# Swapping residues in a nanobody against ChrR

The target is the transcription negative regulator ChrR from Gammaproteobacteria.

Target sequence: MLEQEALLARHQWEPLAEGVFIATLYASGEEGPRAALLHYLPGARVANHLHRGFEHILILHGSQQDGAVTYGVGDLVIHRPGTGHDILSVEGCIALGIWEKPVQF

Starting nanobody, numbered sequentially rather than by an antibody scheme: QLQLVESGGGLVQAGGSMRLSCAASGFSNNWVMGWHRQAPGKQRELVAKIFEGSTSYDDSVKGRFTISRDNTKNTVYLQMNSLKVEDTAVYYCAAGHVLFANLWRYWGQGTQVTVSS

Modelled complex:
Amino acid sequence: MLEQEALLARHQWEPLAEGVFIATLYASGEEGPRAALLHYLPGARVANHLHRGFEHILILHGSQQDGAVTYGVGDLVIHRPGTGHDILSVEGCIALGIWEKPVQF
Amino acid sequence: QLQLVESGGGLVQAGGSMRLSCAASGFSNNWVMGWHRQAPGKQRELVAKIFEGSTSYDDSVKGRFTISRDNTKNTVYLQMNSLKVEDTAVYYCAAGHVLFANLWRYWGQGTQVTVSS
């Protein structure tokens, strides 16, 4: 069960950017694999960034826009190294992120 | 609320030592902590950083400066030994989330270090 209230209550959230919060699940040094939950308030954005390794994003609640595409609950999105994008969440969302490497802005 | 406050700067003779402290309120262990410096007329530069005990230094300070972090006191230190006139700068404590390479999101207001000959 992936209720928004339960997800928010179960984790320690840190402010990452305006309207974007992160709950780190693990990180293996500065350059190794990491996983986190991201919580976007309605209207929040993450600025354009470059993926240095594979990025896996699973939408747990709400939705995200990546260009012209909107991803919703249950969508698993995989971004390859060398790609970049920015993200907008109009309605807000919670997503699981798993990264081989830190992203670069 | 996340806050960084530096202290410990001042005047010191060349060859001397000084320790800077950074009170890092509200930062978890998921943040890379760093010391940067800016000399007059120069760009701000990373001096040292630490994450989970792993440290990294600019070549100009290797062997002379040591960064450390005391999680029980929520404090980051920079021990500066064998100081040179060219180390004169405003020193800033900064924090960047480990997810984002080289993005220092939070900054202190700085502390002046002046090394006299």
């Amino acid at each position: 069960m992936l209720e928004q209230e339960a997800l928010l209550a179960r984790h320690q959230w840190e402010p990452l950017a305006e309207g974007v919060f992160i709950a780190t699940l693990y990180a293996s040094g500065e350059e190794g694999p990491r996983a986190a939950l991201l919580h976007y308030l309605p209207g929040a954005r993450v600025a354009n960034h470059l993926h240095r390794g594979f990025e896996h994003i699973l939408i747990l609640h709400g939705s995200q826009q990546d260009g012209a595409v909107t991803y919703g609950v249950g969508d698993l999105v995989i971004h390859r190294p060398g790609t970049g994008h920015d993200i907008l969440s109009v309605e807000g969302c919670i997503a699981l992120g798993i990264w081989e490497k830190p992203v670069q802005f | 609320q996340l806050q960084l406050v530096e202290s410990g700067g001042g005047l010191v003779q060349a060859g001397g030592s000084m320790r800077l402290s950074c009170a890092a309120s509200g930062f978890s262990n998921n943040w890379v902590m760093g010391w940067h410096r800016q000399a007059p007329g120069k760009q701000r530069e990373l001096v040292a950083k630490i994450f989970e005990g792993s440290t990294s230094y600019d070549d100009s300070v290797k062997g002379r400066f040591t960064i450390s972090r005391d999680n029980t006191k929520n404090t980051v230190y920079l021990q500066m030994n064998s100081l040179k006139v060219e180390d004169t700068a405003v020193y800033y404590c900064a924090a960047g989330h480990v997810l984002f390479a080289n993005l220092w999101r939070y900054w202190g207001q700085g502390t002046q270090v002046t090394v006299s000959s």

All structures and changes in binding here are computed, not measured.

## Step 1

Q: How does Trp31Lys, in the binder's CDR1, affect predicted binding?

A: It greatly reduces it. Trp31 rests against target Glu14 and hydrogen-bonds to it. Lysine could in principle pair with that acid, yet the variant cannot be placed reliably on the target, suggesting that charge is no substitute for the ring. The starting design remains the incumbent, the best so far.

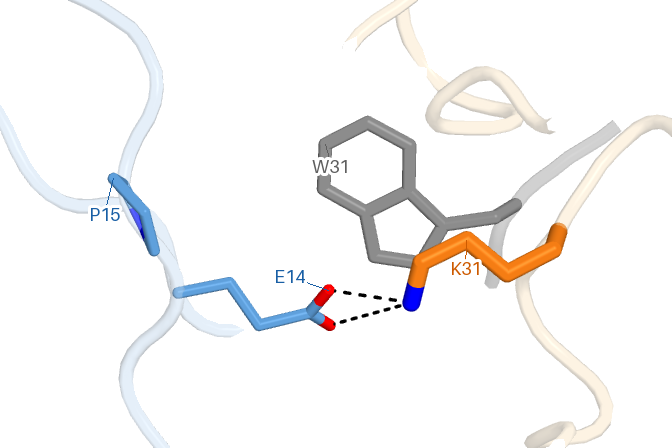
Trp31Lys beside target Glu14 and Pro15, with the old side chain gray, the new one orange and target residues blue. Only one of the repeated predictions is pictured each time, with dashes for its possible hydrogen bonds; a bond that most other predictions lack is treated as absent in the text.

## Step 2

Q: Is Phe51Met, in CDR2, likely to reinforce the interaction?

A: No, it is predicted to undermine it. Phe51 lies against target loop residues Gly29 and Glu30. Methionine yields no dependable binding arrangement, perhaps because a flexible chain covers this loop less well than a flat ring.

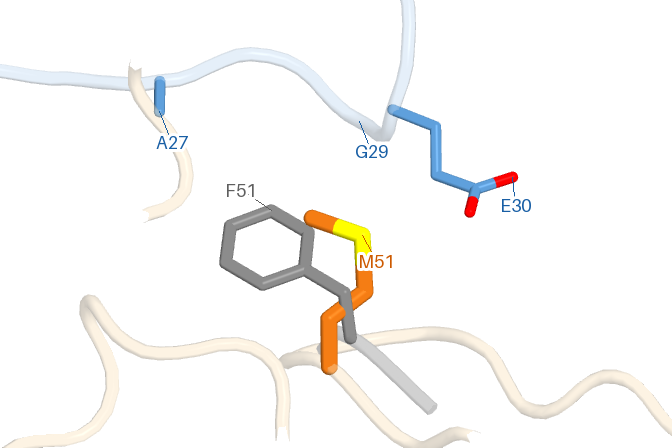
Phe51Met with target Ala27, Gly29 and Glu30.

## Step 3

Q: Should the Trp31Tyr variant bind worse than the incumbent?

A: No, predicted binding is about the same, so the incumbent stays. Tyrosine only grazes target Glu14 and Pro15. Binder His97 gains a hydrogen bond to Glu14 but leaves target Leu16, and binder Leu99 gains a backbone hydrogen bond to target Arg34. These shifts may compensate, or an aromatic ring may matter more than tryptophan's particular bond.

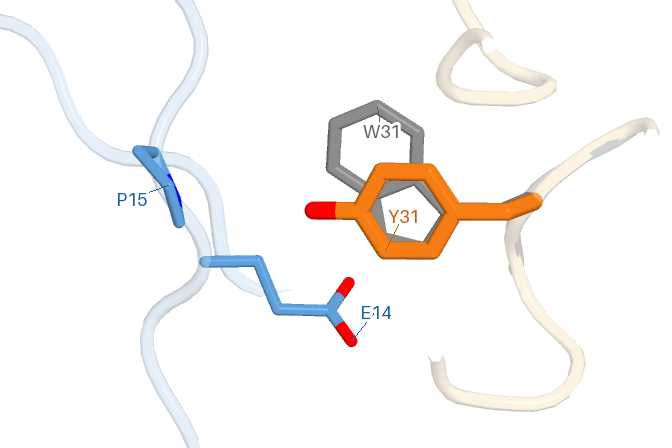
Trp31Tyr with target Glu14 and Pro15.

## Step 4

Q: What does Glu52Arg, in CDR2, mean for binding?

A: Predicted binding is enhanced, making this the new incumbent. Glutamate only brushes target Ala27 and Gly29, whereas arginine hydrogen-bonds to the Ala27 backbone, although binder Trp31 loses its packing against target Glu14. Reversing the charge may also suit the nearby target Glu30.

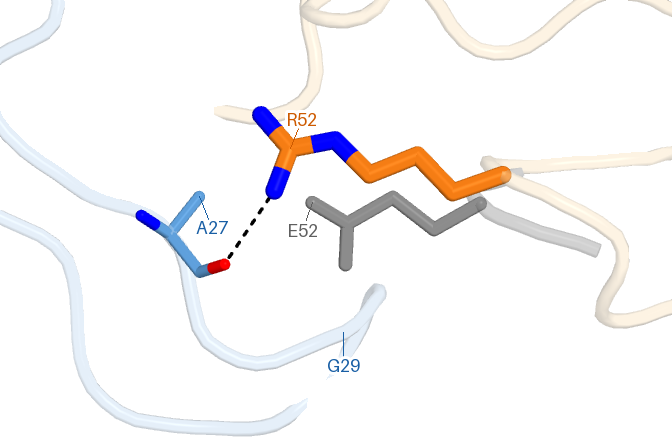
Glu52Arg with target Ala27 and Gly29.

## Step 5

Q: Is the interaction likely to be strengthened by Phe51Ser?

A: No, it is predicted to be severely weakened. Without the ring against target Gly29 and Glu30, no convincing complex emerges. Small, polar serine probably replaces even less of that surface than methionine does.

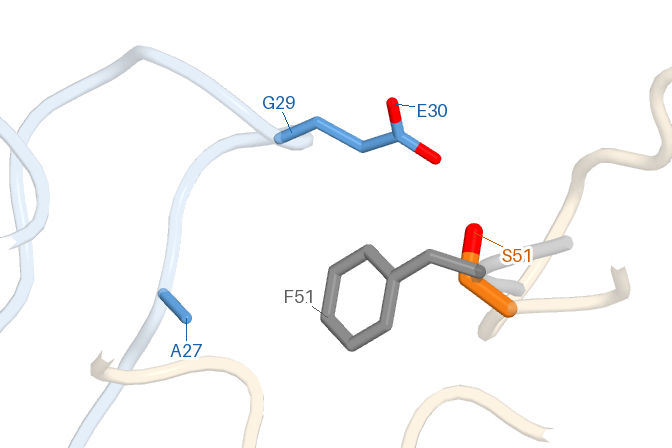
Phe51Ser with target Ala27, Gly29 and Glu30.

## Step 6

Q: With Arg52 in the binder, should Trp31Lys bind worse than the incumbent?

A: Yes, it is predicted to bind far worse. The swap removes the tryptophan that hydrogen-bonds to target Glu14, and the binder's placement again becomes uncertain. The CDR2 gain does not appear to offset this loss.

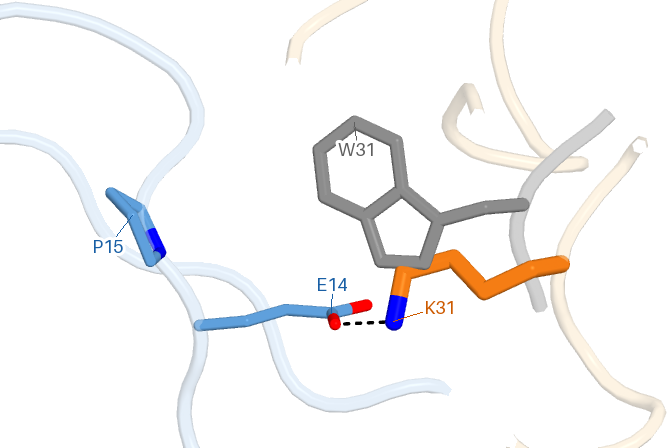
Trp31Lys near target Glu14 and Pro15.

## Step 7

Q: What is the binding consequence of Lys49Asn, in CDR2?

A: Reduced binding is predicted. Lys49 lies along target Glu30 and forms a salt bridge with it. Shorter, neutral asparagine hardly reaches that residue, so the lost charge pair is the likely cost.

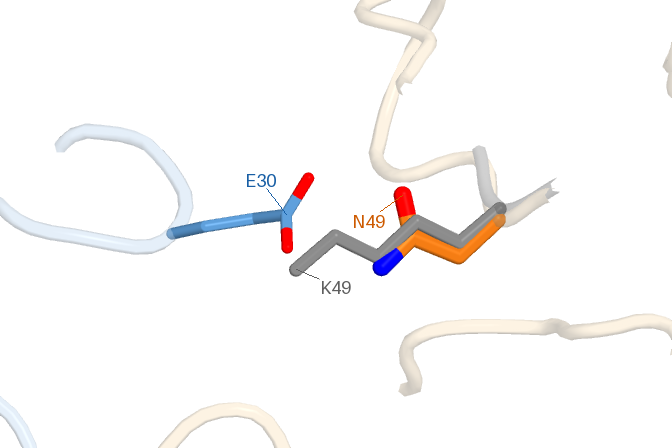
Lys49Asn with target Glu30.

## Step 8

Q: Is Tyr106Arg, in CDR3, likely to reinforce the interaction?

A: No, the modelled interaction weakens. Tyrosine only skims target Pro15, and arginine finds no lasting partner, though binder His97 gains a hydrogen bond to target Glu14. These contacts do not readily explain the decline.

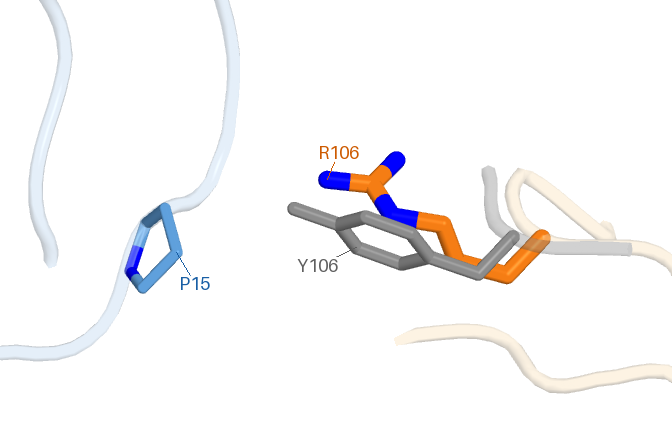
Tyr106Arg with target Pro15.

## Step 9

Q: Should we expect Gly96Arg, in CDR3, to bind worse than the incumbent?

A: No, it is expected to bind better, and the swap is kept alongside Glu52Arg. Glycine has no consistent target contact, but arginine forms a salt bridge with target Glu30, plausibly the main benefit. Binder Val98 also settles against Glu30, and binder Asn102 hydrogen-bonds to the backbone of target Phe105, while binder Leu99 loses its packing with target Arg34.

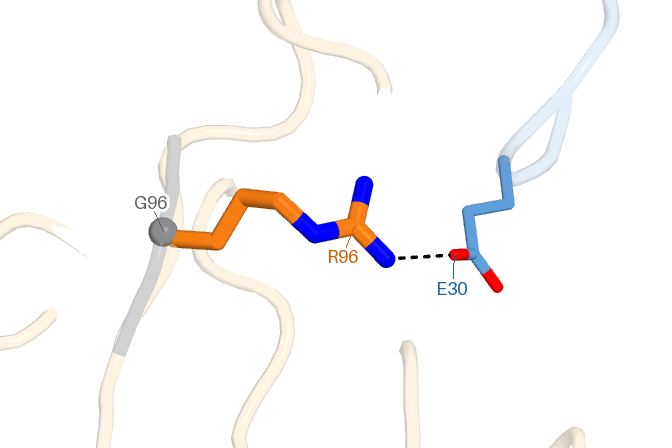
Gly96Arg with target Glu30.

## Step 10

Q: How does Leu99Met, in CDR3, affect binding?

A: Predicted binding is essentially unaltered, so leucine stays. Both residues nestle against target Ile22 and Trp99 and bond backbone to backbone with target Val103. Methionine also reaches target Arg34, and binder His97 gains a hydrogen bond to target Glu14, without evident benefit. Either hydrophobic chain seems adequate.

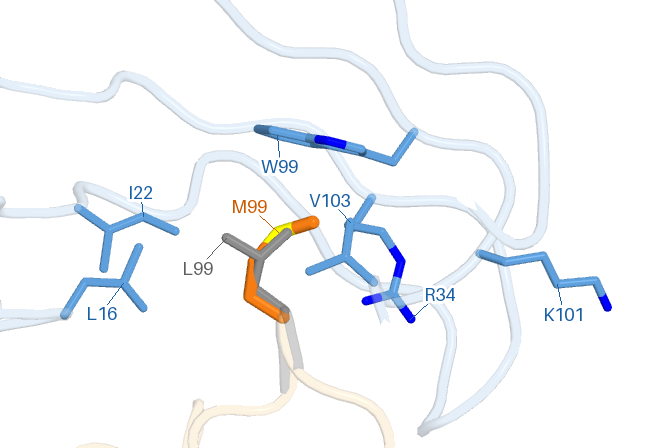
Leu99Met with target Ile22, Arg34, Trp99 and Val103.

## Step 11

Q: Is the interaction likely to be reinforced by Phe100Asn, in CDR3?

A: No, it is predicted to stay much as it is, and the incumbent holds. Phenylalanine contacts target Leu16 and Phe105, while asparagine contacts target Val103 and Phe105. Binder Asn102 gains packing with Phe105, and binder Ala101 loses it with target Gln104. A large ring appears dispensable here.

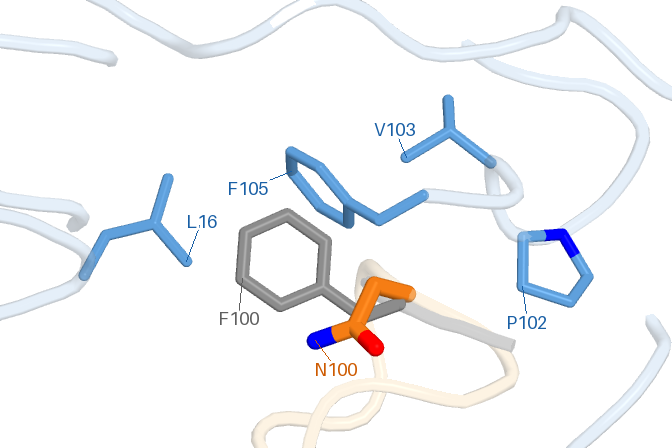
Phe100Asn with target Leu16, Pro102, Val103 and Phe105.

## Step 12

Q: Should the CDR3 variant His97Phe bind worse than the incumbent?

A: Yes, far worse, according to the prediction. Both rings sit against target Leu16 and Ile22, but only histidine hydrogen-bonds to target Thr24. Losing that bond probably leaves the threonine hydroxyl without a partner. Renewed packing between binder Leu99 and target Arg34 does not make up for it.

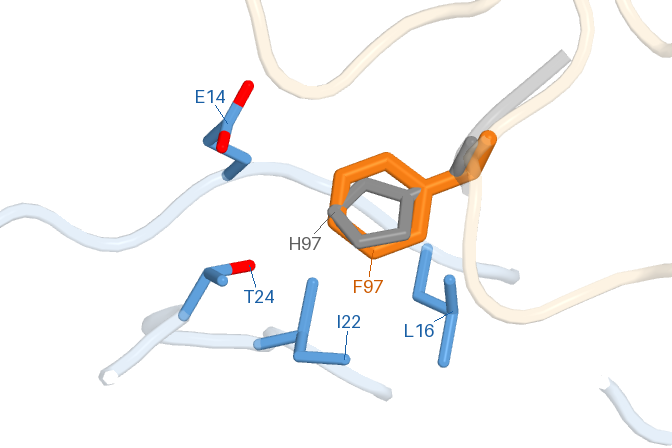
His97Phe with target Glu14, Leu16, Ile22 and Thr24.

## Step 13

Q: What does Phe51Arg do to binding?

A: It reduces predicted binding. Arginine only brushes target Ala27 and Gly29, giving up the ring's fit against Gly29 and Glu30. Binder Val32 and Lys49 lose packing with Glu30, and binder Arg52 loses its bond to Ala27. New packing of binder Val98 against Ala27 and a hydrogen bond from binder Tyr106 to the backbone of target Pro15 fall short. Shape seems to outweigh charge here.

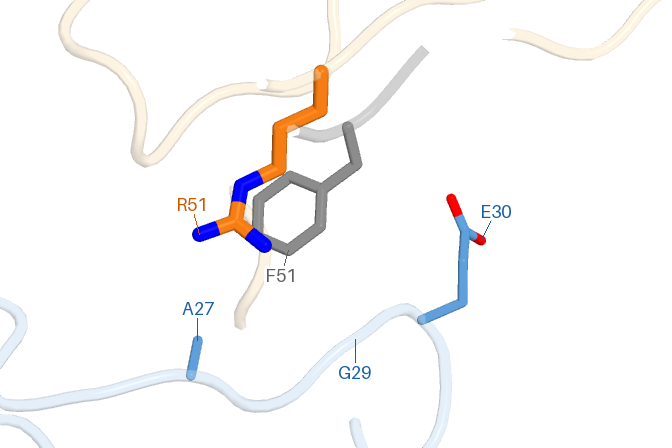
Phe51Arg with target Ala27, Gly29 and Glu30.

## Step 14

Q: Is Phe100Ile likely to strengthen the interaction?

A: Yes, it is predicted to, and the variant becomes the incumbent. Isoleucine touches target Leu16 and Phe105, just as phenylalanine does. Binder Leu99 regains packing with target Arg34, but position 99 also makes that contact in variants that do not improve. The contacts leave the gain unexplained, though a compact, branched chain may simply fit better.

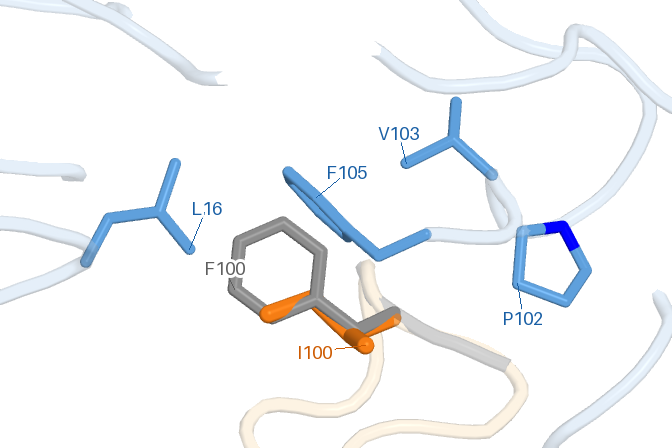
Phe100Ile with target Leu16, Pro102, Val103 and Phe105.

## Step 15

Q: Would Arg105Pro, in CDR3, be expected to bind worse than the incumbent?

A: Yes, computed binding is worse. Binder Arg105 hydrogen-bonds to the backbone of target Leu16 and leans on target Ala17. Proline keeps neither contact, presumably because it lacks both the reach and a hydrogen-bond donor.

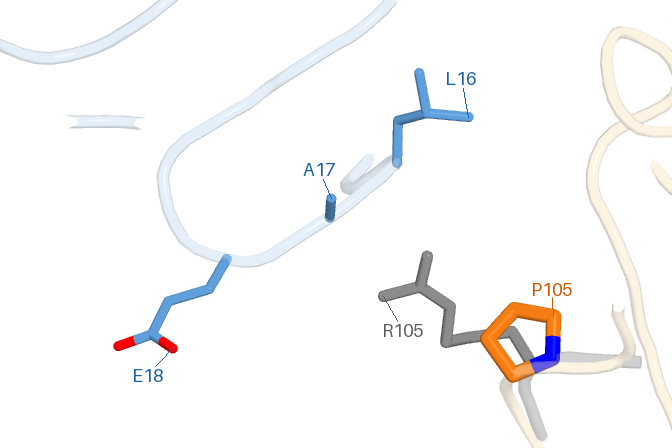
Arg105Pro with target Leu16, Ala17 and Glu18.

## Step 16

Q: What is the consequence of Arg52Leu in the binder's CDR2?

A: Predicted binding is reduced, so arginine stays. Leucine loses the hydrogen bond to the backbone of target Ala27 and makes no stable contact instead, although binder Asn30 gains a hydrogen bond to target Glu14. This suggests that arginine contributes more than the mere removal of the original glutamate.

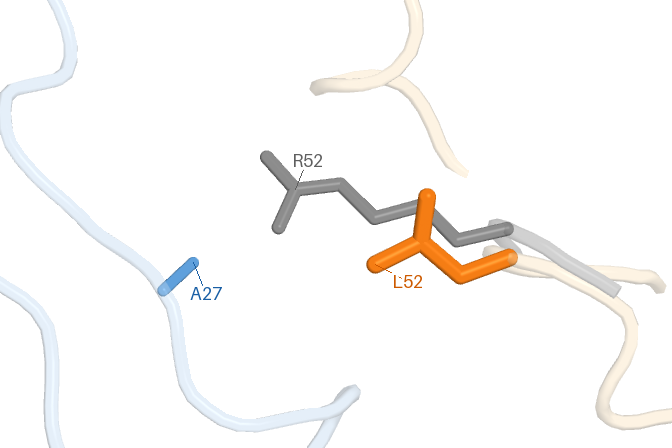
Arg52Leu with target Ala27.

## What this target wants from a binder

The best design carries Glu52Arg/Gly96Arg/Phe100Ile and is predicted to bind far better than the starting nanobody.

Final sequence: QLQLVESGGGLVQAGGSMRLSCAASGFSNNWVMGWHRQAPGKQRELVAKIFRGSTSYDDSVKGRFTISRDNTKNTVYLQMNSLKVEDTAVYYCAARHVLIANLWRYWGQGTQVTVSS

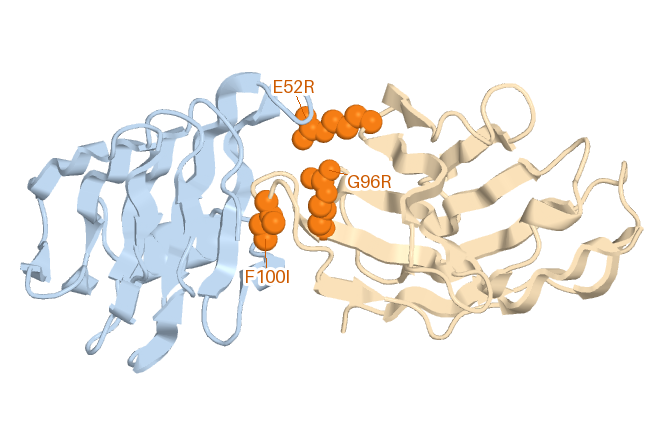
The whole final complex, with the target pale blue, the binder pale orange and the Glu52Arg/Gly96Arg/Phe100Ile side chains as orange spheres.

Around target Ala27 to Glu30, the predictions favor long, positive side chains: binder Lys49 and Arg96 for salt bridges to Glu30, and binder Arg52 for the Ala27 backbone. Binder position 51 prefers phenylalanine to methionine, serine or arginine. Beside target Glu14, binder position 31 favors an aromatic ring, either tryptophan or tyrosine.

In CDR3, the predictions favor His97, which combines packing with a hydrogen bond to target Thr24, and Arg105, which reaches the backbone of target Leu16. Binder position 99 accepts leucine or methionine, and isoleucine does best of the residues tried at 100.

The predictions argue against trading the binder's rings at 31, 51 or 106 for positive charge, even near an acidic target residue, and against nonpolar replacements for its hydrogen-bonding side chains at 52, 97 and 105.